The target is a Mop domain-containing protein from Flavobacteriaceae.

Target sequence: MNSFNGHIQTIEVNGNLSLVRVSITPKLQLKAIVIDTPETAAYLQPEASITVLFKETEVIIATAEVPEISLQNRIPASISSIDQGKLLTKLKLQSDAGVFTSIISTDSALRLQLKEKMMVIAMIKLNEVMLRAL

Starting binder: SPALEALYKTFSPKMLKKAKELQKRNPRKFYSLAADYFDAAENNPGLVSEEDLGNDKYEAAHHIKLYIYLLQNGWIEDQ

This is the structural model for those sequences.
């Protein structure tokens, strides 16, 4: 499980659904869709300290900007290490917020010609970013 | 079970009622949405508490709430 600490910047509410923007660093923000509202969950307050969670297996790797894609969460990163298995490849990634991990198919890693020190864009679906109250 | 009770403590009262209804109506789907949490709890039976397995527990709660939301709004059918 990848995790970053941050603070809630904005909350957009519709019914039982909230779109939450979290500031991780001055240069990095992540968005989450949660089935909580400020009225149902005390942790949903502007400026509240929060932990953002996302699975290594849900981190998508692009080798360039892809402007015509529904993925909203984008983390510029460099590949610090590659652990290539037979079917799965684990990438250690360095970002402005620190280290995190992506696990993709080895076939994808080879087709993208991923190498250490290479710059990539890590992407996560809006609904695969989760929040944990501190 | 202790693991199930710890998971249920993460829900609001309104969502808890719906989560219990889903668990009863479609237990296969309920436990599949929380598979990582219950697998971790089974492998660590001495560590199951409201603080233990915290990340897996919040992930399980998130996916259960999202599934319930999609069902209630008619966006998906129960499997």
């Amino acid at each position: 499980m990848n995790s970053f600490n941050g603070h809630i910047q904005t909350i957009e509410v519709n019914g039982n659904l909230s779109l939450v923007r979290v500031s991780i660093t001055p240069k990095l923000q992540l968005k989450a869709i949660v089935i909580d509202t400020p009225e149902t969950a005390a942790y949903l307050q502007p400026e509240a300290s929060i932990t953002v969670l996302f699975k290594e297996t849900e981190v998508i790797i692009a080798t360039a900007e892809v402007p015509e894609i529904s993925l909203q969460n984008r983390i510029p990163a460099s590949i610090s290490s590659i652990d290539q298995g037979k079917l799965l490849t684990k990438l250690k990634l360095q970002s402005d917020a620190g280290v995190f991990t992506s696990i993709i198919s080895t076939d994808s890693a080879l087709r993208l010609q991923l190498k250490e020190k290479m710059m990539v864009i890590a992407m996560i679906k809006l609904n695969e970013v989760m929040l944990r109250a501190l | 079970s202790p693991a199930l009770e710890a998971l249920y403590k993460t829900f609001s009262p309104k969502m808890l009622k719906k989560a219990k209804e889903l668990q009863k109506r479609n237990p296969r789907k309920f436990y599949s949405l929380a598979a990582d949490y219950f697998d971790a709890a089974e492998n660590n039976p001495g560590l199951v508490s409201e603080e233990d397995l915290g990340n897996d527990k919040y992930e399980a709660a998130h996916h259960i709430k999202l599934y319930i939301y999609l069902l209630q709004n008619g966006w998906i059918e129960d499997q």

Every structure and binding outcome here is a computer prediction, and none has been measured in an experiment.

Problem: The binder's Tyr58, on helix 4, rests against the target's Arg132. What happens when Tyr58Glu swaps its ring for an acid?

Solution: The mutation is predicted to be neutral, and the starting design remains the parent, the best design so far from which each mutant is made. Glu58 still lies against Arg132, suggesting that its carbon stem can stand in for the ring.

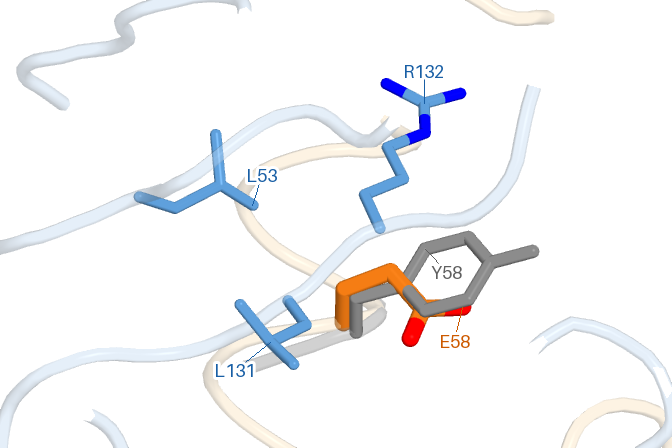
Tyr58Glu, with the old side chain in gray, the new one in orange, and target residues Leu53, Leu131 and Arg132 in blue. Throughout, dashed lines are the polar contacts of just the one model drawn; a bond that most other predictions lack is treated as absent in the text.

Problem: The binder's Asn55, also on helix 4, touches the target's Met1 and Leu53 and hydrogen-bonds to its Arg132. How does Asn55Leu, similar in size but nonpolar, compare?

Solution: It ranks worse and is set aside. The mutant cannot be placed reliably on the target, but leucine's side chain cannot hydrogen-bond, so losing the link to Arg132 is a plausible cause.

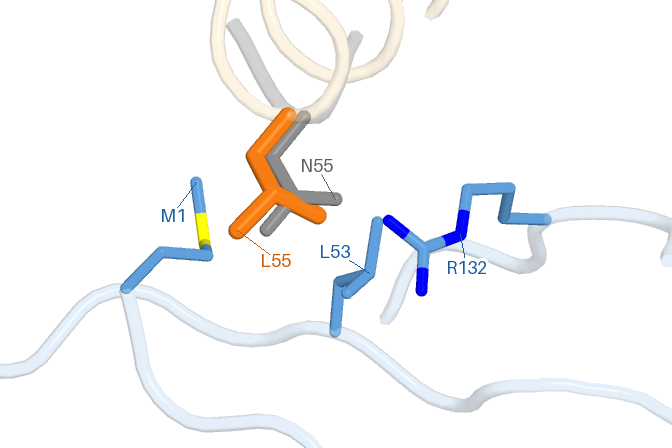
Asn55Leu beside the target's Met1, Leu53 and Arg132.

Problem: Farther along helix 4, Leu66 sits against the target's Ile35 and Asn127. What does Leu66Pro do?

Solution: Proline is predicted to be deleterious, so leucine stays. No dependable binding arrangement emerges. Proline lacks the backbone NH that a helix uses for hydrogen bonding, and it probably distorts this one.

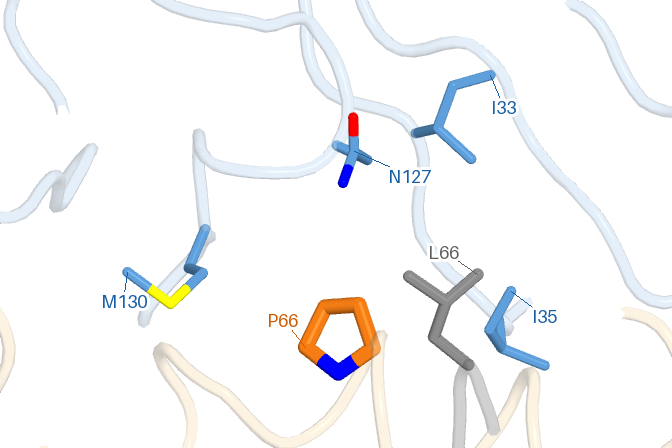
Leu66Pro laid onto the parent's pose, with the target's Ile33, Ile35, Asn127 and Met130.

Problem: The binder's Asp56 only grazes the target's Met1. Asp56Glu keeps the charge and adds one carbon. Does that matter?

Solution: The mutant ranks worse and is dropped. Its position on the target is uncertain, and the faint original contact does not explain the result.

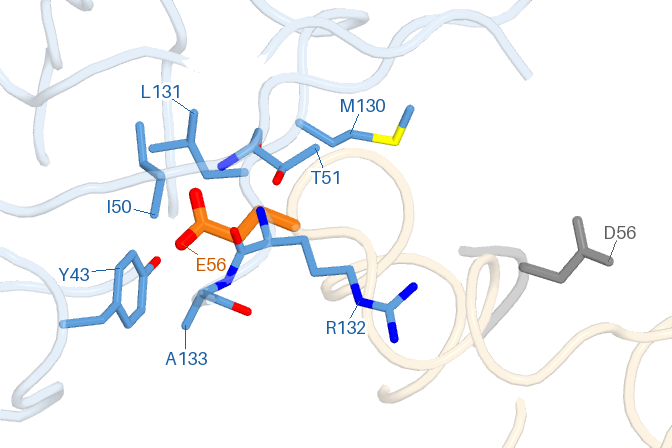
Asp56Glu laid onto the parent's pose, with the target's Tyr43, Ile50, Thr51 and Met130 through Ala133.

Problem: Asn55Phe puts an aromatic ring where the binder's asparagine meets the target's Met1, Leu53 and Arg132. What is the effect?

Solution: Phenylalanine ranks worse, leaving the parent unchanged. The modelled complex is too uncertain to show new contacts. Like leucine, this side chain offers Arg132 no hydrogen bond, which may be their shared weakness.

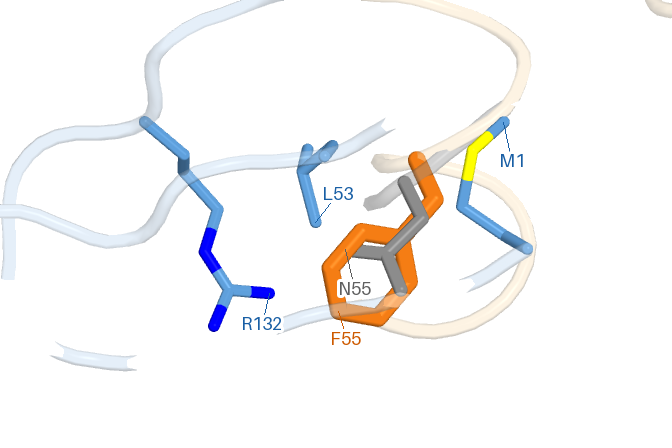
Asn55Phe with the target's Met1, Leu53 and Arg132.

Problem: Asp56Leu replaces the binder's aspartate at the fringe of the target's Met1 with a hydrophobic side chain. How does it fare?

Solution: It ranks far better and becomes the parent. Leu56 also just brushes Met1, so the contacts do not account for the gain. Leucine may stabilize helix 4, or remove a negative charge that is unwelcome here and that glutamate retains.

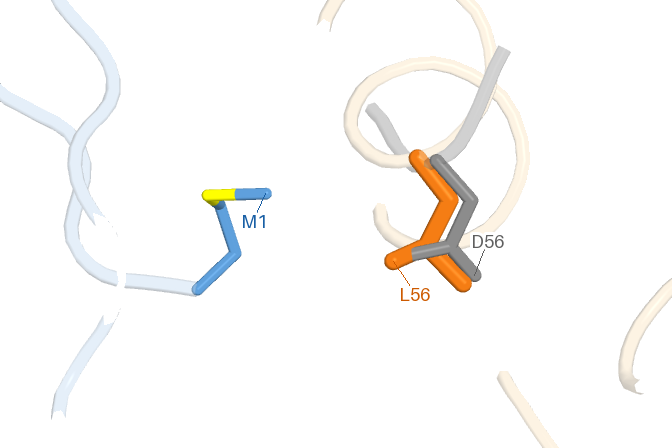
Asp56Leu near the target's Met1.

Problem: On helix 4, the binder's Lys65 lies along the target's Ile35 and forms a salt bridge with the target's Asp36, both in a loop. What follows from Lys65Tyr?

Solution: The mutation is predicted to be strongly deleterious and is discarded. Tyr65 still touches Ile35, but the salt bridge is gone, and the binder's Leu66 loses its own contact with Ile35. A neutral ring apparently cannot replace a positive charge beside the aspartate.

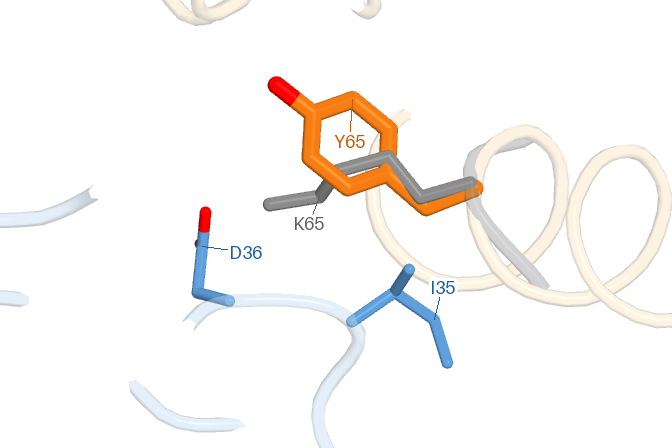
Lys65Tyr facing the target's Ile35 and Asp36.

Problem: The binder's His62, midway along helix 4, hydrogen-bonds to the backbone of the target's Asn127 and leans on its Met130. How does His62Phe, which trades one ring for another, rank?

Solution: Far worse, so histidine stays. No trustworthy placement is found for the mutant. Phenylalanine keeps a flat ring but has no ring nitrogens, which suggests that the hydrogen bond matters.

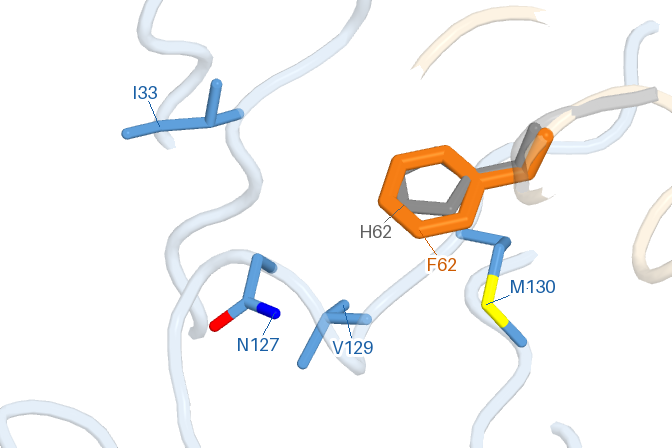
His62Phe among the target's Ile33, Asn127, Val129 and Met130.

Problem: Tyr58Asp places a short acid where the binder's tyrosine rests on the target's Arg132. What does the prediction say?

Solution: This mutant ranks far worse and is not kept. Its docking is unreliable. Glutamate was tolerated in the earlier parent, so charge alone is an unlikely cause. Aspartate offers less carbon surface and is less comfortable in a helix.

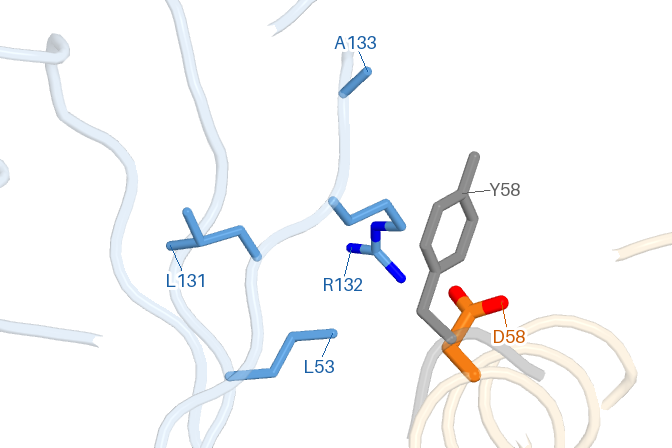
Tyr58Asp next to the target's Leu53, Leu131, Arg132 and Ala133.

Problem: Toward the end of helix 4, Tyr69 covers the target's Leu17 and Ile35. What happens with Tyr69Arg?

Solution: Arginine is predicted to be highly deleterious, and the parent stands. The mutant has no well-defined position on the target. Those two hydrophobic residues probably suit a broad ring better than a flexible, charged chain.

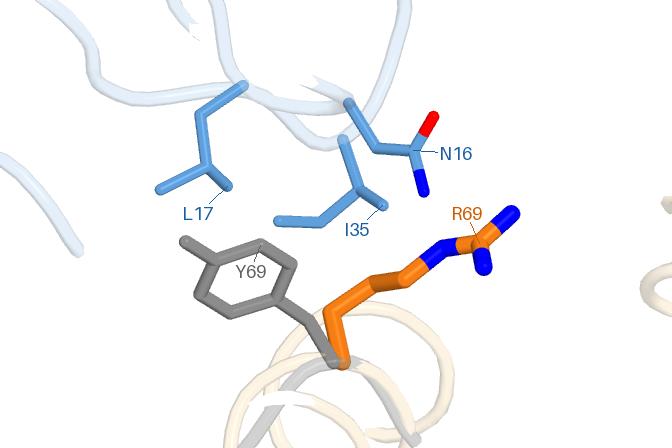
Tyr69Arg with the target's Asn16, Leu17 and Ile35.

Problem: Tyr58Val exchanges the binder's ring beside the target's Arg132 for a small, branched hydrocarbon. How does that compare?

Solution: It ranks better, and Val58 joins Leu56 in the parent. Valine keeps the Arg132 contact and adds one with the target's Leu53. Elsewhere, the binder's Asn55 stops touching the target's Met1, and the binder's His63 loses a hydrogen bond to the target's Glu128. A snug nonpolar fit against the target's strands may outweigh those losses.

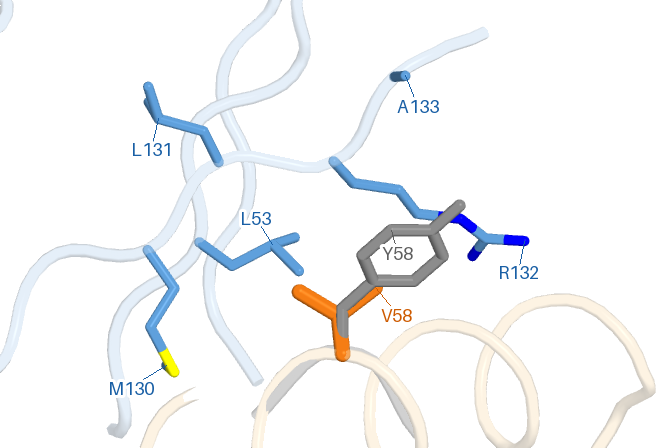
Tyr58Val beside the target's Leu53 and Met130 through Ala133.

Problem: The binder's Val58 now touches the target's Leu53 and Arg132. What does Val58Asn, a polar residue of similar size, do there?

Solution: The mutant ranks far worse, so valine is retained. No credible complex emerges. Like aspartate, asparagine is short, polar and a poor helix former, and it is probably a bad match for Leu53.

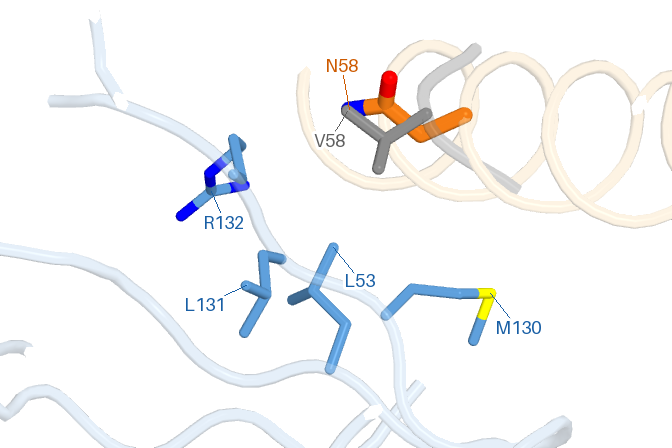
Val58Asn with the target's Leu53, Met130, Leu131 and Arg132.

Problem: Near the start of helix 4, the binder's Asp52 makes no consistent contact with the target. Does lengthening it with Asp52Glu change anything?

Solution: The mutation is predicted to be beneficial and is carried forward. Glu52 hydrogen-bonds to the backbone of the target's Met1, and the binder's Asn55 regains its contact with that residue. The extra carbon seems to give the acid the reach it needs.

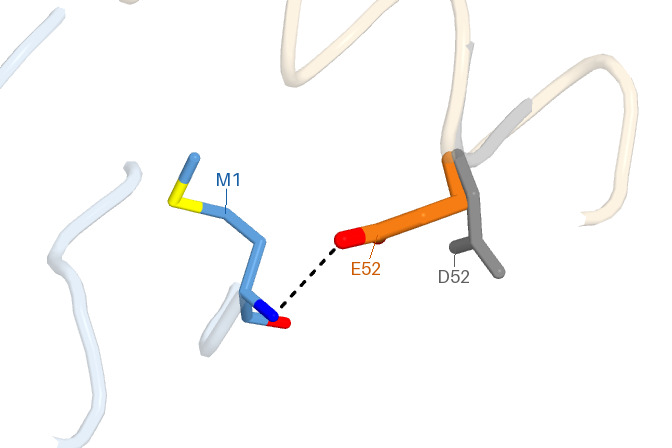
Asp52Glu near the target's Met1.

Problem: The binder's Asn55 again touches the target's Met1 and Leu53 while hydrogen-bonding to Arg132. How does Asn55Tyr, a ring with a polar tip, fare?

Solution: It ranks far worse and is rejected. Tyr55 lies against the target's Met1, Ser3, Leu53 and Arg132, but the hydrogen bond to Arg132 disappears, as does a backbone hydrogen bond between the binder's Glu51 and that arginine. Wider contact apparently does not make up for these polar links.

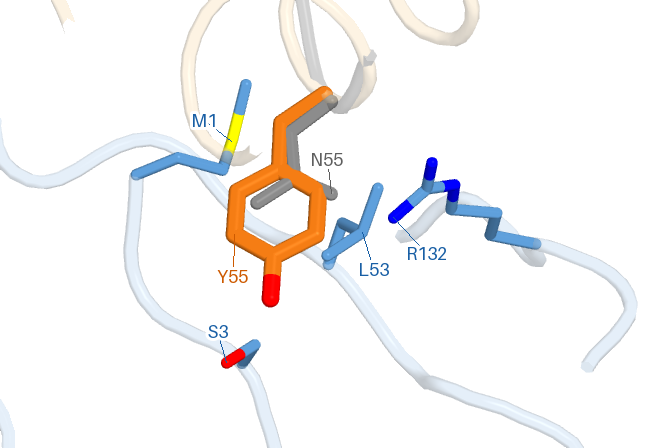
Asn55Tyr among the target's Met1, Ser3, Leu53 and Arg132.

Problem: The binder's Gly54 is only just in contact with the target's Arg132. What comes of adding an acidic side chain with Gly54Glu?

Solution: The change is predicted to be neutral, and the parent keeps glycine. Glu54 still only skims Arg132. The binder's Glu51 gains a salt bridge to that arginine but loses the backbone hydrogen bond, and the two changes may cancel.

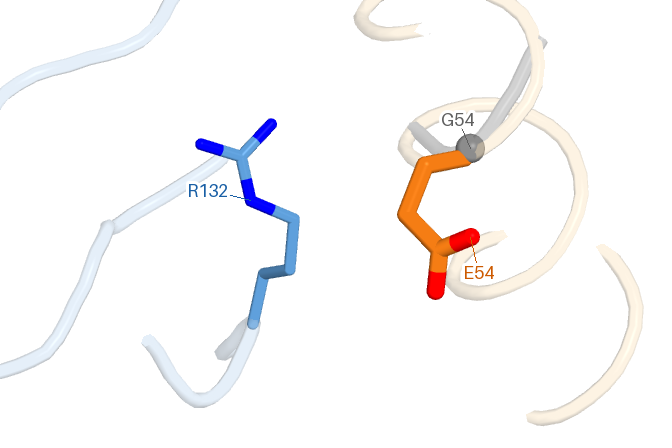
Gly54Glu beside the target's Arg132.

Problem: Lys65Gln puts a long, uncharged side chain where the binder's lysine meets the target's Ile35 and pairs with its Asp36. How does it rank?

Solution: Worse, so lysine remains. Gln65 touches Ile35 but forms no salt bridge. The binder's Leu66 loses contact with Ile35, while its Glu52 settles against the target's Met1. Tyrosine caused the same losses, which points to the positive charge as the valuable feature.

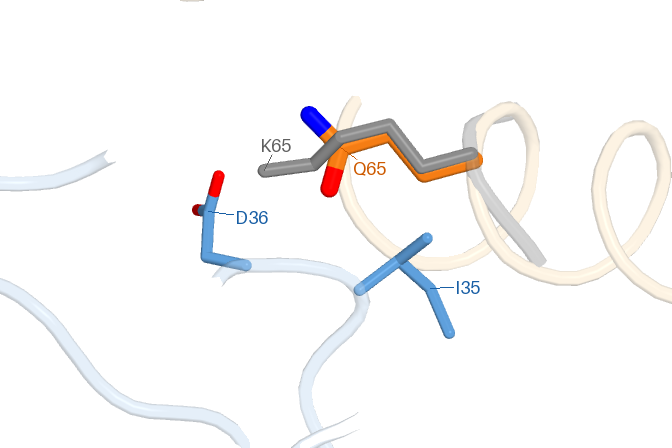
Lys65Gln with the target's Ile35 and Asp36.

Problem: On the binder's helix 2, Gln23 has no lasting contact with the target. What is the effect of Gln23Leu?

Solution: Leucine is predicted to be deleterious and is left out. It makes no regular target contact either, so the interface offers no explanation. An effect on the binder's own fold is possible.

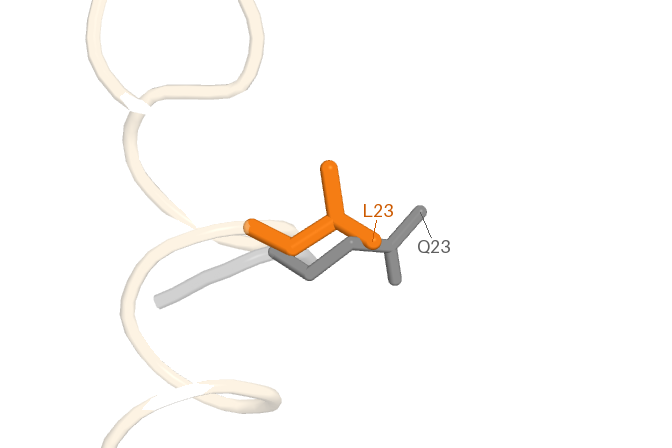
Gln23Leu, with no target residue close enough to be drawn.

Problem: The binder's Asp36, on helix 3, forms a salt bridge with the target's Lys55. What happens when Asp36Glu extends it?

Solution: The mutant ranks about the same, and the parent is unchanged. Glu36 makes the same salt bridge, so this pairing seems to accept either length of acid.

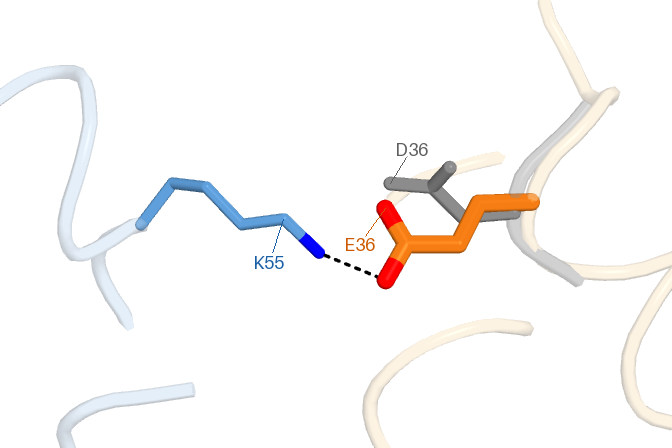
Asp36Glu facing the target's Lys55.

Problem: His62Leu puts an aliphatic side chain where the binder's histidine touches the target's Met130 and hydrogen-bonds to the backbone of its Asn127. What is the outcome?

Solution: It is predicted to be strongly deleterious, and histidine is kept. The mutant's placement is too doubtful to interpret. Neither leucine nor phenylalanine can make that hydrogen bond, so hydrophobic contact alone appears insufficient here.

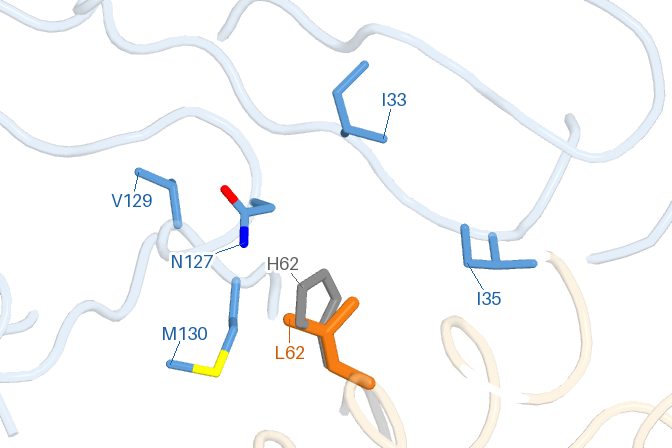
His62Leu with the target's Ile33, Ile35, Asn127, Val129 and Met130.

The best design in the series carries Asp52Glu, Asp56Leu and Tyr58Val. It ranks far better than the start, and its interface is predicted with confidence.

Final binder: SPALEALYKTFSPKMLKKAKELQKRNPRKFYSLAADYFDAAENNPGLVSEEELGNLKVEAAHHIKLYIYLLQNGWIEDQ

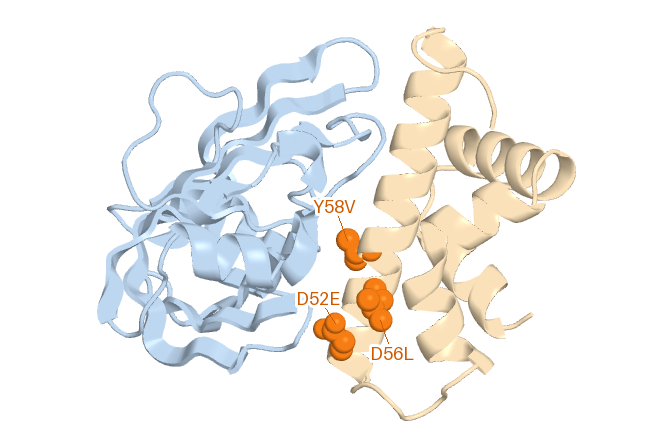
The final complex, with the target in pale blue, the binder in pale orange, and the side chains that differ from the start as orange spheres.

The predictions favor a binder that lays helix 4 across the target, mixing specific polar links with hydrophobic contact. The polar links come from Asn55 to the target's Arg132, His62 to the backbone of the target's Asn127, and a positive Lys65 to the target's Asp36. Glutamate at binder position 52 reaches the backbone of the target's Met1. The target's Lys55 pairs with two binder acids: Glu59, which is never varied, and either aspartate or glutamate at position 36.

For hydrophobic contact, the predictions favor a compact valine at binder position 58 against the target's Leu53 and Arg132, leucine at 66 against its Ile35, and tyrosine at 69 over its Leu17 and Ile35. They also strongly prefer leucine to an acid at 56, although it hardly meets the target.

The binder changes they disfavor are nonpolar or bulky replacements for Asn55 and His62, loss of the charge at 65, short polar residues at 58, proline at 66 and arginine at 69. Leucine at 23 also ranks worse, so even positions away from the interface deserve care.